Mutational analysis of a nanobody designed against an MmcQ/YjbR family protein

The target is an MmcQ/YjbR family DNA-binding protein from Streptosporangium, or possibly one domain of it, with the sequence: MAVVDDVRALGIELERSYHAYVRGRLKFRVGQIVYAAFSVDESVMGFAFPKEERAALVVGDPRKFQMPAASELRFNWVHADLALLEPAEAREFVVDAWRMVVPNKLSRAYDLAHPDGPG

The starting binder is a nanobody (VHH) with the sequence: QVQLQESGGGLVQAGGSLRLSCAASGTTDDIFVMGWYRQAPGKERELVAGIAGTGITMYADSVKGRFTISRDNAKNTVYLQMNSLKPEDTAVYYCAVWILRLRGRIPLRSYWGQGTQVTVSS

The predicted pose of the binder on its target:
Amino acid sequence: MAVVDDVRALGIELERSYHAYVRGRLKFRVGQIVYAAFSVDESVMGFAFPKEERAALVVGDPRKFQMPAASELRFNWVHADLALLEPAEAREFVVDAWRMVVPNKLSRAYDLAHPDGPG
Amino acid sequence: QVQLQESGGGLVQAGGSLRLSCAASGTTDDIFVMGWYRQAPGKERELVAGIAGTGITMYADSVKGRFTISRDNAKNTVYLQMNSLKPEDTAVYYCAVWILRLRGRIPLRSYWGQGTQVTVSS
């Protein structure tokens, strides 16, 4: 069972990443790009994920993963219920979302520094 | 390494039927989702149908009622029964599988077949 505190530190520790709050909602950003965002009650994580492939997550486990809102469908974005993720799983999704918004060399540098992943 | 072998494509007249098959090999992990995508010339690749190990399915609106996806989990094989085919169904059809990994750096890995041509003549 994951909570926002299982991933909160990644939102700062990942290269170029920082926290932002918009109307009380935590977001992880690189520059102007939001790659993870949390509902007000912090039960749902939205995160960058290839829009061509997100239907596979939802079909595979529709309790855990949901399509984003209609206004978000054009973006590379998907939702997950944090309570249904393991903490390690949630961390992996956050790192993968971050990889989508940074140059490949930063993604590779991360892999060299973390051969076993984010923990 | 995961390998996908697609079969069943070909040329068919409008109104006809084809059945695509795709067998996945090279893994002992359970396959989370299997599915079919298609790409027509000059268009983006689009999802046609997907099926989870639990049997949950999803279809593109353009194929609902005409196509049926199924899978045989013992054989790691997915099927697409395509009925009432239309010229607009003409595309290369790709088998895809997703394996959910709880350790390592990628929680979901996708693997794609080489594609099989489906041509529907009027």
């Amino acid at each position: 069972m994951a909570v926002v505190d299982d991933v909160r530190a990644l939102g700062i520790e990942l290269e170029r990443s920082y926290h932002a709050y918009v109307r009380g909602r935590l977001k992880f950003r690189v520059g102007q790009i939001v790659y993870a965002a949390f509902s007000v009650d912090e039960s749902v994580m939205g995160f960058a994920f290839p829009k061509e492939e997100r239907a596979a997550l939802v079909v595979g486990d529709p309790r855990k993963f949901q399509m984003p809102a209609a206004s978000e469908l054009r973006f590379n974005w998907v939702h997950a219920d944090l309570a249904l993720l393991e903490p390690a799983e949630a961390r992996e999704f956050v790192v993968d979302a971050w990889r989508m918004v940074v140059p490949n060399k930063l993604s590779r540098a991360y892999d060299l520094a973390h051969p076993d992943g984010p923990g | 390494q995961v390998q996908l072998q697609e079969s069943g494509g070909g040329l068919v007249q409008a109104g006809g039927s084809l059945r695509l098959s795709c067998a996945a090999s090279g893994t002992t992990d359970d396959i989370f989702v299997m599915g079919w995508y298609r790409q027509a010339p000059g268009k983006e690749r689009e999802l046609v149908a997907g099926i989870a190990g639990t049997g949950i399915t999803m279809y593109a609106d353009s194929v609902k009622g005409r196509f049926t996806i199924s899978r045989d989990n013992a054989k790691n094989t997915v099927y697409l029964q395509m009925n009432s085919l239309k010229p607009e169904d003409t595309a290369v059809y790709y088998c895809a599988v997703w394996i959910l990994r709880l350790r390592g750096r990628i929680p979901l890995r996708s693997y794609w077949g080489q594609g099989t041509q489906v041509t529907v003549s009027s």

Residues are numbered sequentially along each chain, without an antibody numbering scheme. Every structure and outcome described here is computed, and none is measured in an assay.

The site combines a helical stretch of the target, where acidic E52 and E53 lie beside nonpolar A56, L57 and V59, with a second helical patch around E89, E92 and F93. In the starting model, the binder's CDR1 and CDR2 rest on the nonpolar stretch and the turn that follows it. Framework Y37 hydrogen-bonds to the backbone of target E52, while CDR3 hydrogen-bonds to target E53 and extends over the second patch. Each round mutates the binder and is compared with the baseline, the best design up to that point.

1. The mutation S110->Y, in CDR3, makes computed binding go down. The serine donates a hydrogen bond to target E53, whereas the tyrosine only lies against that residue. Its hydroxyl probably sits too far from the backbone to reach the same carboxylate. A new contact between binder M58 and target A55 does not compensate, and the starting design remains the baseline.

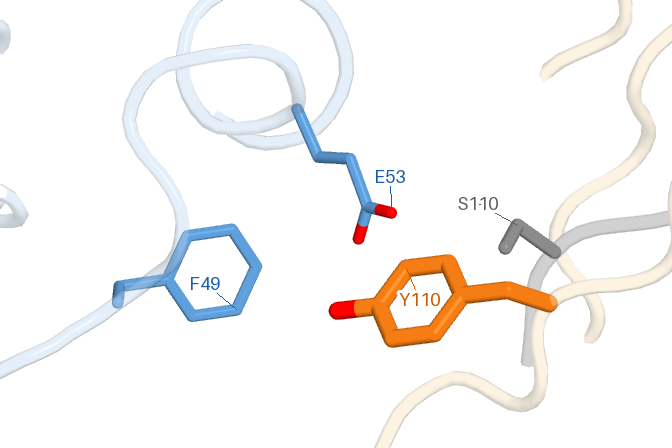
S110->Y is shown with target F49 and E53, with the old side chain in gray, the new one in orange and target residues in blue. These views use one predicted model apiece and draw its polar contacts as dashes; the text follows the consensus of the predictions, so the two can differ.

2. With I51->F, in CDR2, predicted binding is greatly reduced. The isoleucine only grazes target V59, yet the variant cannot be placed on the target with confidence. So slight a contact does not explain the loss. This position usually faces into the nanobody's own fold, where a larger ring may displace CDR2. The baseline keeps I51.

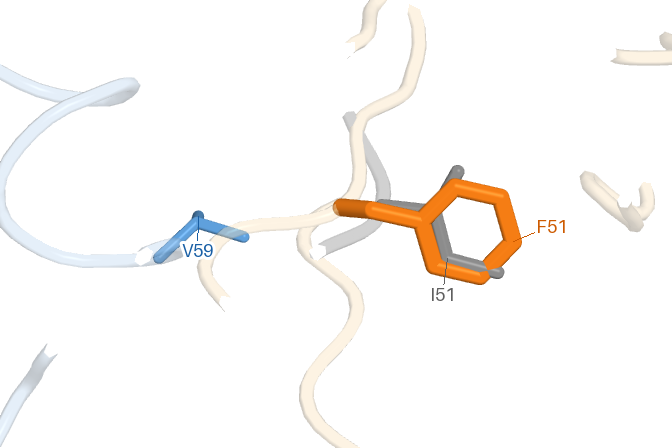
I51->F is shown near target V59, with the variant superimposed on the earlier design's pose.

3. This round combines V33->I in CDR1, I56->F in CDR2 and I106->R in CDR3, and computed binding falls sharply. In the baseline, V33 sits against target A56 and V59, I56 meets target P62, and I106 brushes target E92 and D96. Arginine might seem suited to those acids, but the variant has no reliable pose in which to look for a salt bridge. Extra bulk at the nonpolar contacts is a possible cause, although the mutations cannot be separated. None is retained.

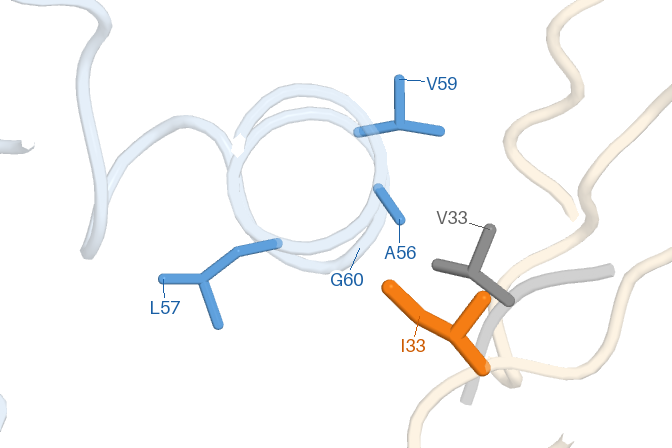
V33->I is shown with target A56, L57, V59 and G60.

4. Together, the CDR3 mutations L108->P and S110->D are expected to hurt binding severely. L108 normally lies on target L57 and S110 hydrogen-bonds to target E53, and with both replaced no dependable complex emerges. Proline shortens the hydrophobic side chain and constrains the loop, while aspartate puts a negative charge where a donor faced a glutamate. Either could be responsible, and the baseline stands.

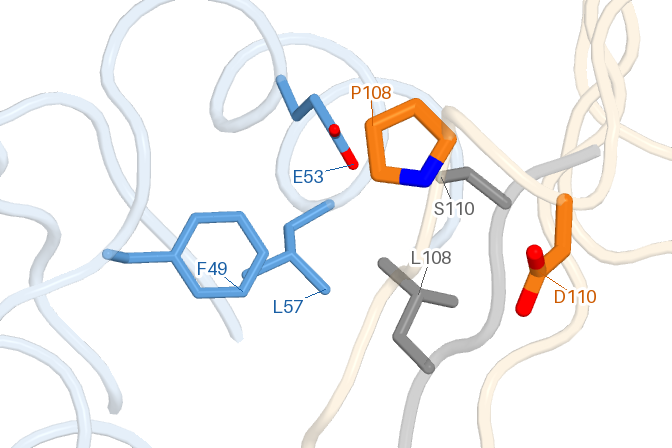
L108->P and S110->D are shown with target F49, E53 and L57, with the variant overlaid on the earlier design's pose.

5. For F32->Y and V33->L in CDR1, with R105->H in CDR3, predicted binding is much reduced. The baseline F32 covers target L57, G60 and D61, V33 touches target A56 and V59, and R105 forms a salt bridge with target D111. The variant's placement is uncertain. Both CDR1 side chains grow and may crowd the helix, and histidine is shorter than arginine and mostly uncharged, but the individual effects are unknown. All three mutations are dropped.

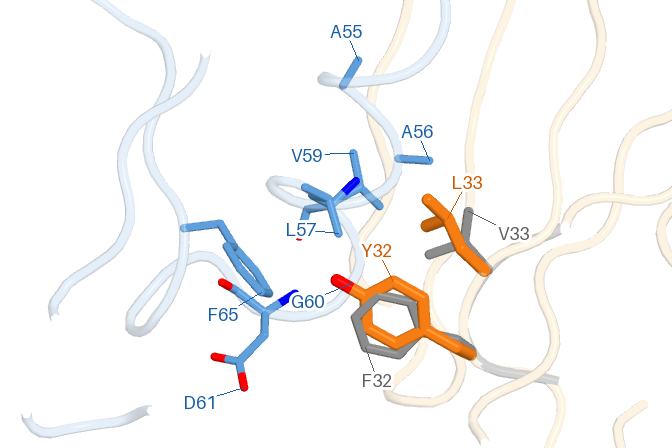
F32->Y and V33->L are shown with target A55, A56, L57, V59, G60, D61 and F65, with the variant placed on the earlier design's pose.

6. Combining G50->Y in CDR2 with R105->L and L108->I in CDR3 leaves predicted binding essentially unchanged. Where glycine hardly reaches target V59, tyrosine spreads over target A55, A56 and V59. Binder M58 gains target A55, though V33 loses target V59. L105 gives up the salt bridge to target D111 and merely skims target G117, while I108 preserves the contact with target L57. Gains and losses may cancel, or the salt bridge may count for little. The baseline does not change.

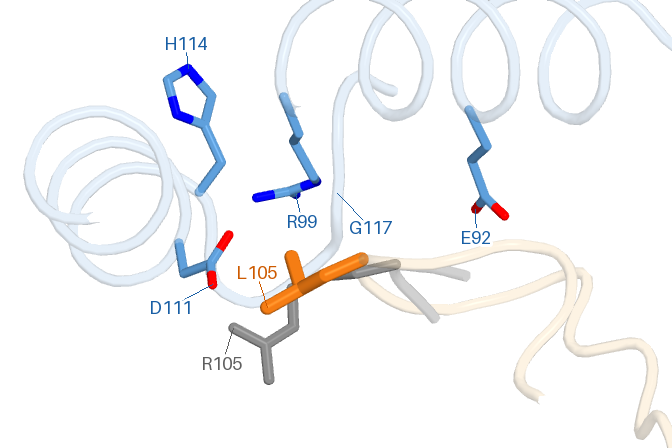
R105->L is shown with target E92, R99, D111, H114 and G117.

7. The mutation F32->V, in CDR1, sends computed binding steeply down. The phenylalanine spans target L57, G60 and D61, and with valine the binder has no convincing position on the target. Glycine leaves a flat patch that a ring can cover and a short, branched side chain probably cannot. Since this is the sole mutation, it shows directly that the prediction depends on position 32. F32 stays.

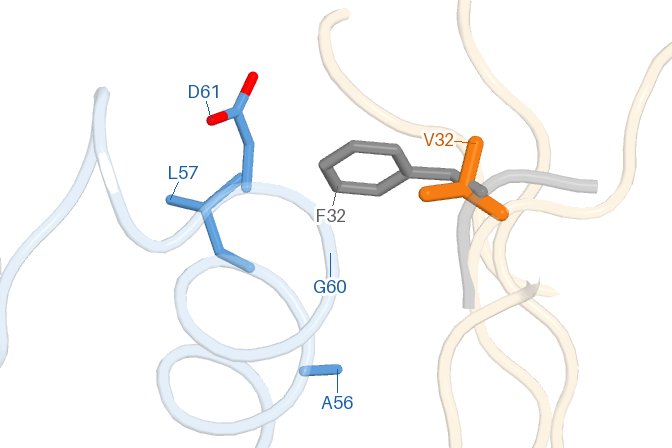
F32->V is shown with target A56, L57, G60 and D61.

8. When A52->V in CDR2 is paired with L108->F in CDR3, predicted binding is strongly reduced. Binder A52 lies against target V59 and G60, and L108 against target L57. Both replacements stay hydrophobic but add volume, and the complex is no longer modelled with confidence. Crowding at either position is plausible, and this round cannot tell them apart. The pair is discarded.

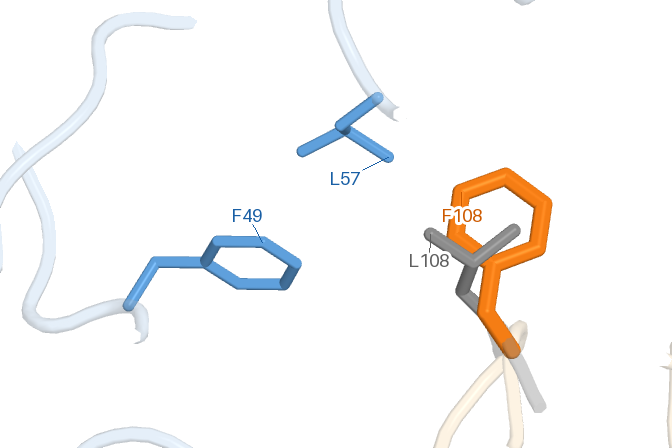
L108->F is shown with target F49 and L57.

9. The set of M58->F in CDR2 with W98->S and L108->R in CDR3 is expected to hurt binding greatly. In the baseline, M58 touches target V59, W98 rests on target A56 and hydrogen-bonds to target E53, and L108 meets target L57. The variant yields no trustworthy pose. Removing the indole and putting a charge against a leucine are both likely liabilities, though neither is tested alone. The starting design is still the baseline.

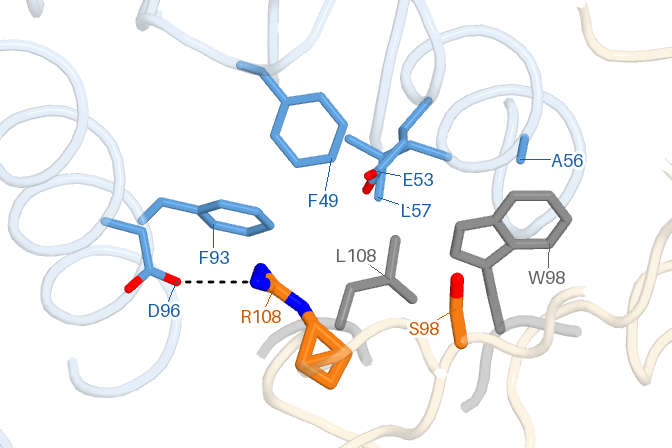
L108->R and W98->S are shown with target F49, E53, A56, L57, F93 and D96.

10. With G50->N, in CDR2, computed binding goes up. Glycine just reaches target V59, and asparagine makes only light contact with target A55, A56 and V59. The clearer changes occur elsewhere: framework R45 forms a salt bridge with target E52, binder I56 gains target V59, and binder M58 gains target A55. A modest side chain here may therefore act indirectly, by adjusting how the nanobody sits on the helix. This variant becomes the baseline.

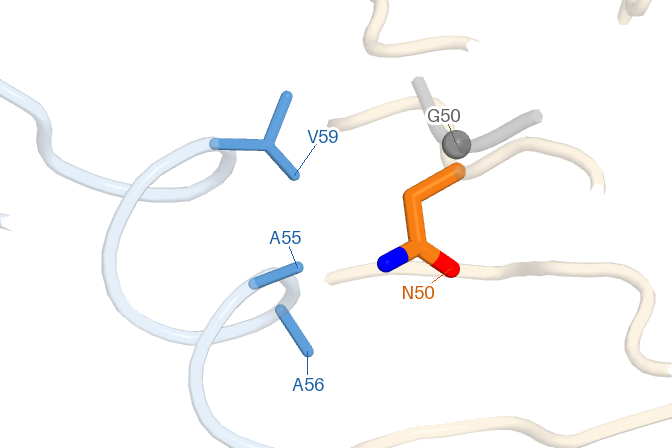
G50->N is shown with target A55, A56 and V59.

11. This round introduces L100->Y and P107->L in CDR3, and predicted binding is improved. L100 has no persistent target contact, whereas Y100 nestles against target L57, F65, E89 and F93 and hydrogen-bonds to E89. Tyrosine seems well matched to a hydrophobic patch with an acidic edge. L107 keeps the proline's contacts with target E92 and F93 and adds E89. Binder N50 settles onto target V59, although I56 leaves that residue, W98 loses its packing against target E53, and R105 approaches the like-charged target R99. The credit cannot be divided, and both mutations join N50 in the baseline.

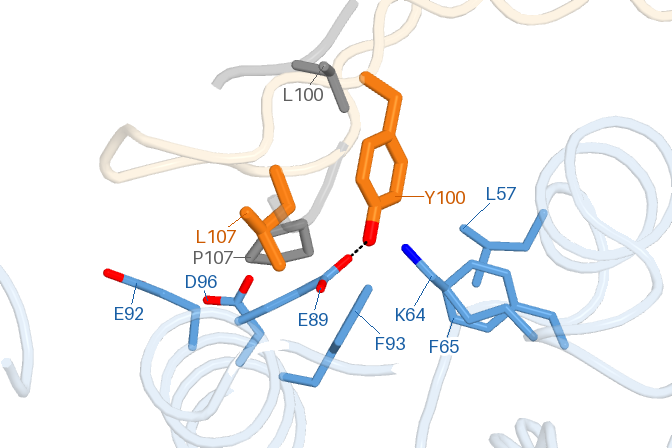
P107->L and L100->Y are shown with target L57, K64, F65, E89, E92, F93 and D96.

12. With A52->L in CDR2 and S110->T in CDR3, computed binding goes down by a large margin. In the baseline, binder A52 touches target V59 and S110 hydrogen-bonds to target E53, but the variant's pose is unreliable. Leucine may be too long for the space beside the helix. Threonine keeps a hydroxyl, though its methyl group could disturb the hydrogen bond. The cause is unresolved, and the design from round 11 is kept.

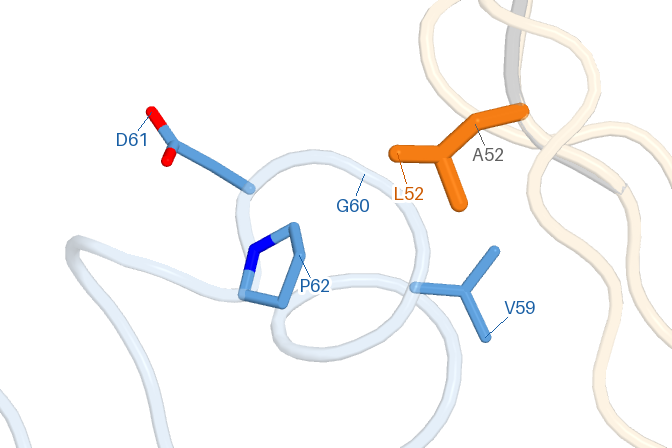
A52->L is shown with target V59, G60, D61 and P62, with the variant superimposed on the earlier design's pose.

13. The mutations N50->G in CDR2 and Y100->L and L108->F in CDR3 greatly reduce predicted binding. G50 makes only faint contact with target V59. L100 lacks the hydrogen bond to target E89 and just brushes target K64, E89 and F93, while binder L107 loses target E89 and F93. F108 contacts target F49 and L57, as the leucine does. Binder R105 switches from target D111 to E92, and small gains for binder F32 and A52 do not make up the deficit. The result fits a useful role for N50 and Y100, but F108 may also contribute. The baseline is retained.

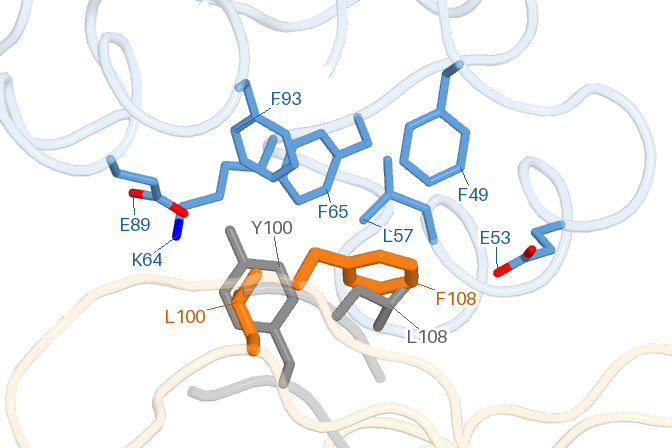
Y100->L and L108->F are shown with target F49, E53, L57, K64, F65, E89 and F93.

14. F32->L in CDR1, made alongside Y100->W in CDR3, is expected to hurt binding. L32 holds on to target G60 but loses D61. W100, despite its size, touches target L57, F65, E89 and F93 only lightly and makes no hydrogen bond to E89. Binder L107 also loses target E89 and E92. Elsewhere, W98 regains packing on target E53, and R105 trades target D111 for E92 and G117. Ring shape and hydroxyl placement may matter more than bulk at position 100, although L32 could share the blame. Neither mutation is kept.

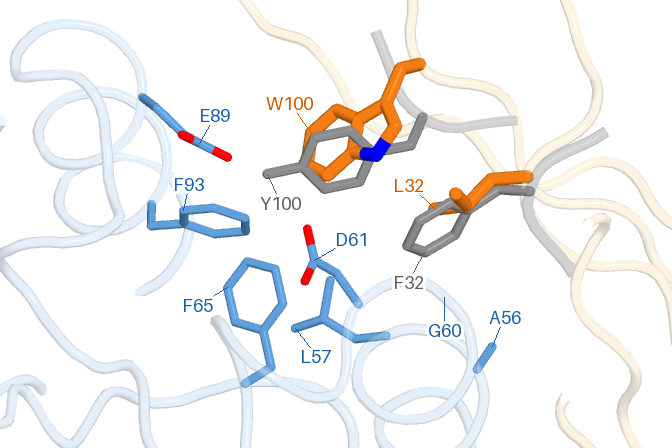
Y100->W and F32->L are shown with target A56, L57, G60, D61, F65, E89 and F93.

15. The CDR2 mutations N50->A, A52->V and G53->S make computed binding go up. V52 extends the alanine's contact from target V59 to G60, A50 eases away from V59, and position 53 has no lasting target contact before or after. Binder W98 gains packing on target E53, R105 pairs with target E92, and I106 reaches target E86. In exchange, binder V33, I56 and Y100 lose target A56, P62 and L57, respectively. Valine may fill the space by the helix better, but no mutation is isolated. Its presence here makes L108->F the likelier cause of the loss in round 8, although the backgrounds differ. All three mutations are carried forward.

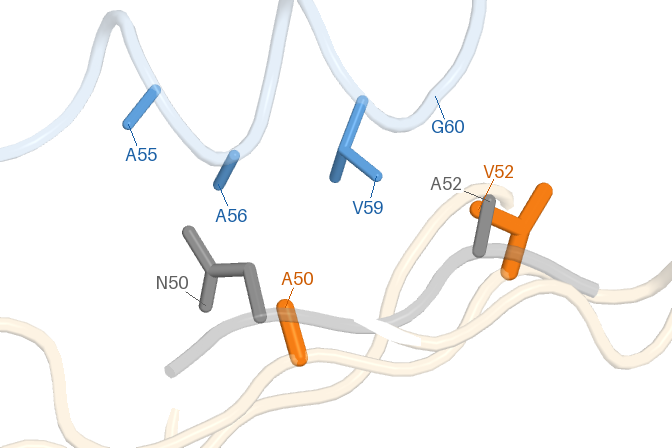
A52->V and N50->A are shown with target A55, A56, V59 and G60.

The design from round 15 is the best overall, with a confidently modelled interface and far better predicted binding than the start. It carries G50->A, A52->V, G53->S, L100->Y and P107->L, and its sequence is: QVQLQESGGGLVQAGGSLRLSCAASGTTDDIFVMGWYRQAPGKERELVAAIVSTGITMYADSVKGRFTISRDNAKNTVYLQMNSLKPEDTAVYYCAVWIYRLRGRILLRSYWGQGTQVTVSS

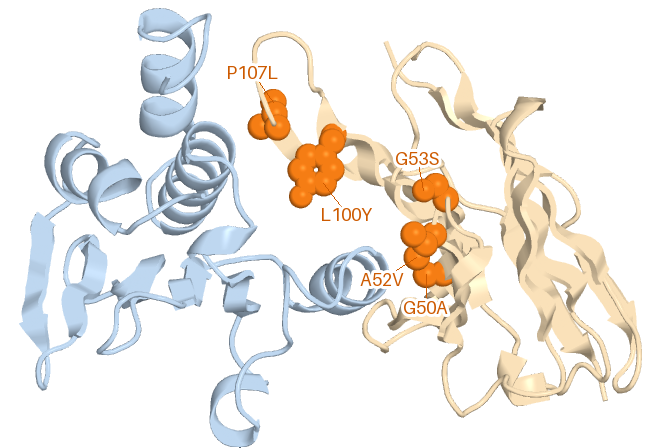
The whole final complex is shown with the target in pale blue, the binder in pale orange and side chains that differ from the start as orange spheres.

The predictions favor a binder that covers the target's nonpolar stretch closely and supplies hydrogen bonds or positive charge to the surrounding acids. Over target V59 and G60, they favor phenylalanine at binder position 32, valine at 52, methionine at 58 and a modest side chain, such as alanine or asparagine, at 50. Target E53 takes hydrogen bonds from binder W98 and S110, and target E52 is held by framework Y37 and R45. Further along the site, the favored arrangement has binder Y100 hydrogen-bonding to target E89, L107 against target E92, and L108 against target F49, L57 and F93. Binder R105 and R109 pair with target E92 and D96, although R109 is untested and lies near the like-charged target R99.

The clearest changes to avoid, each tested alone, are valine at binder position 32, phenylalanine at 51 and tyrosine at 110. Combined mutations suggest, less firmly, avoiding larger residues at 33, leucine at 52, loss of the tryptophan at 98 or the tyrosine at 100, proline, arginine or phenylalanine at 108, and aspartate or threonine at 110. Overall, the predictions favor side chains matched in shape and polarity to their patch of the target over those that simply add bulk.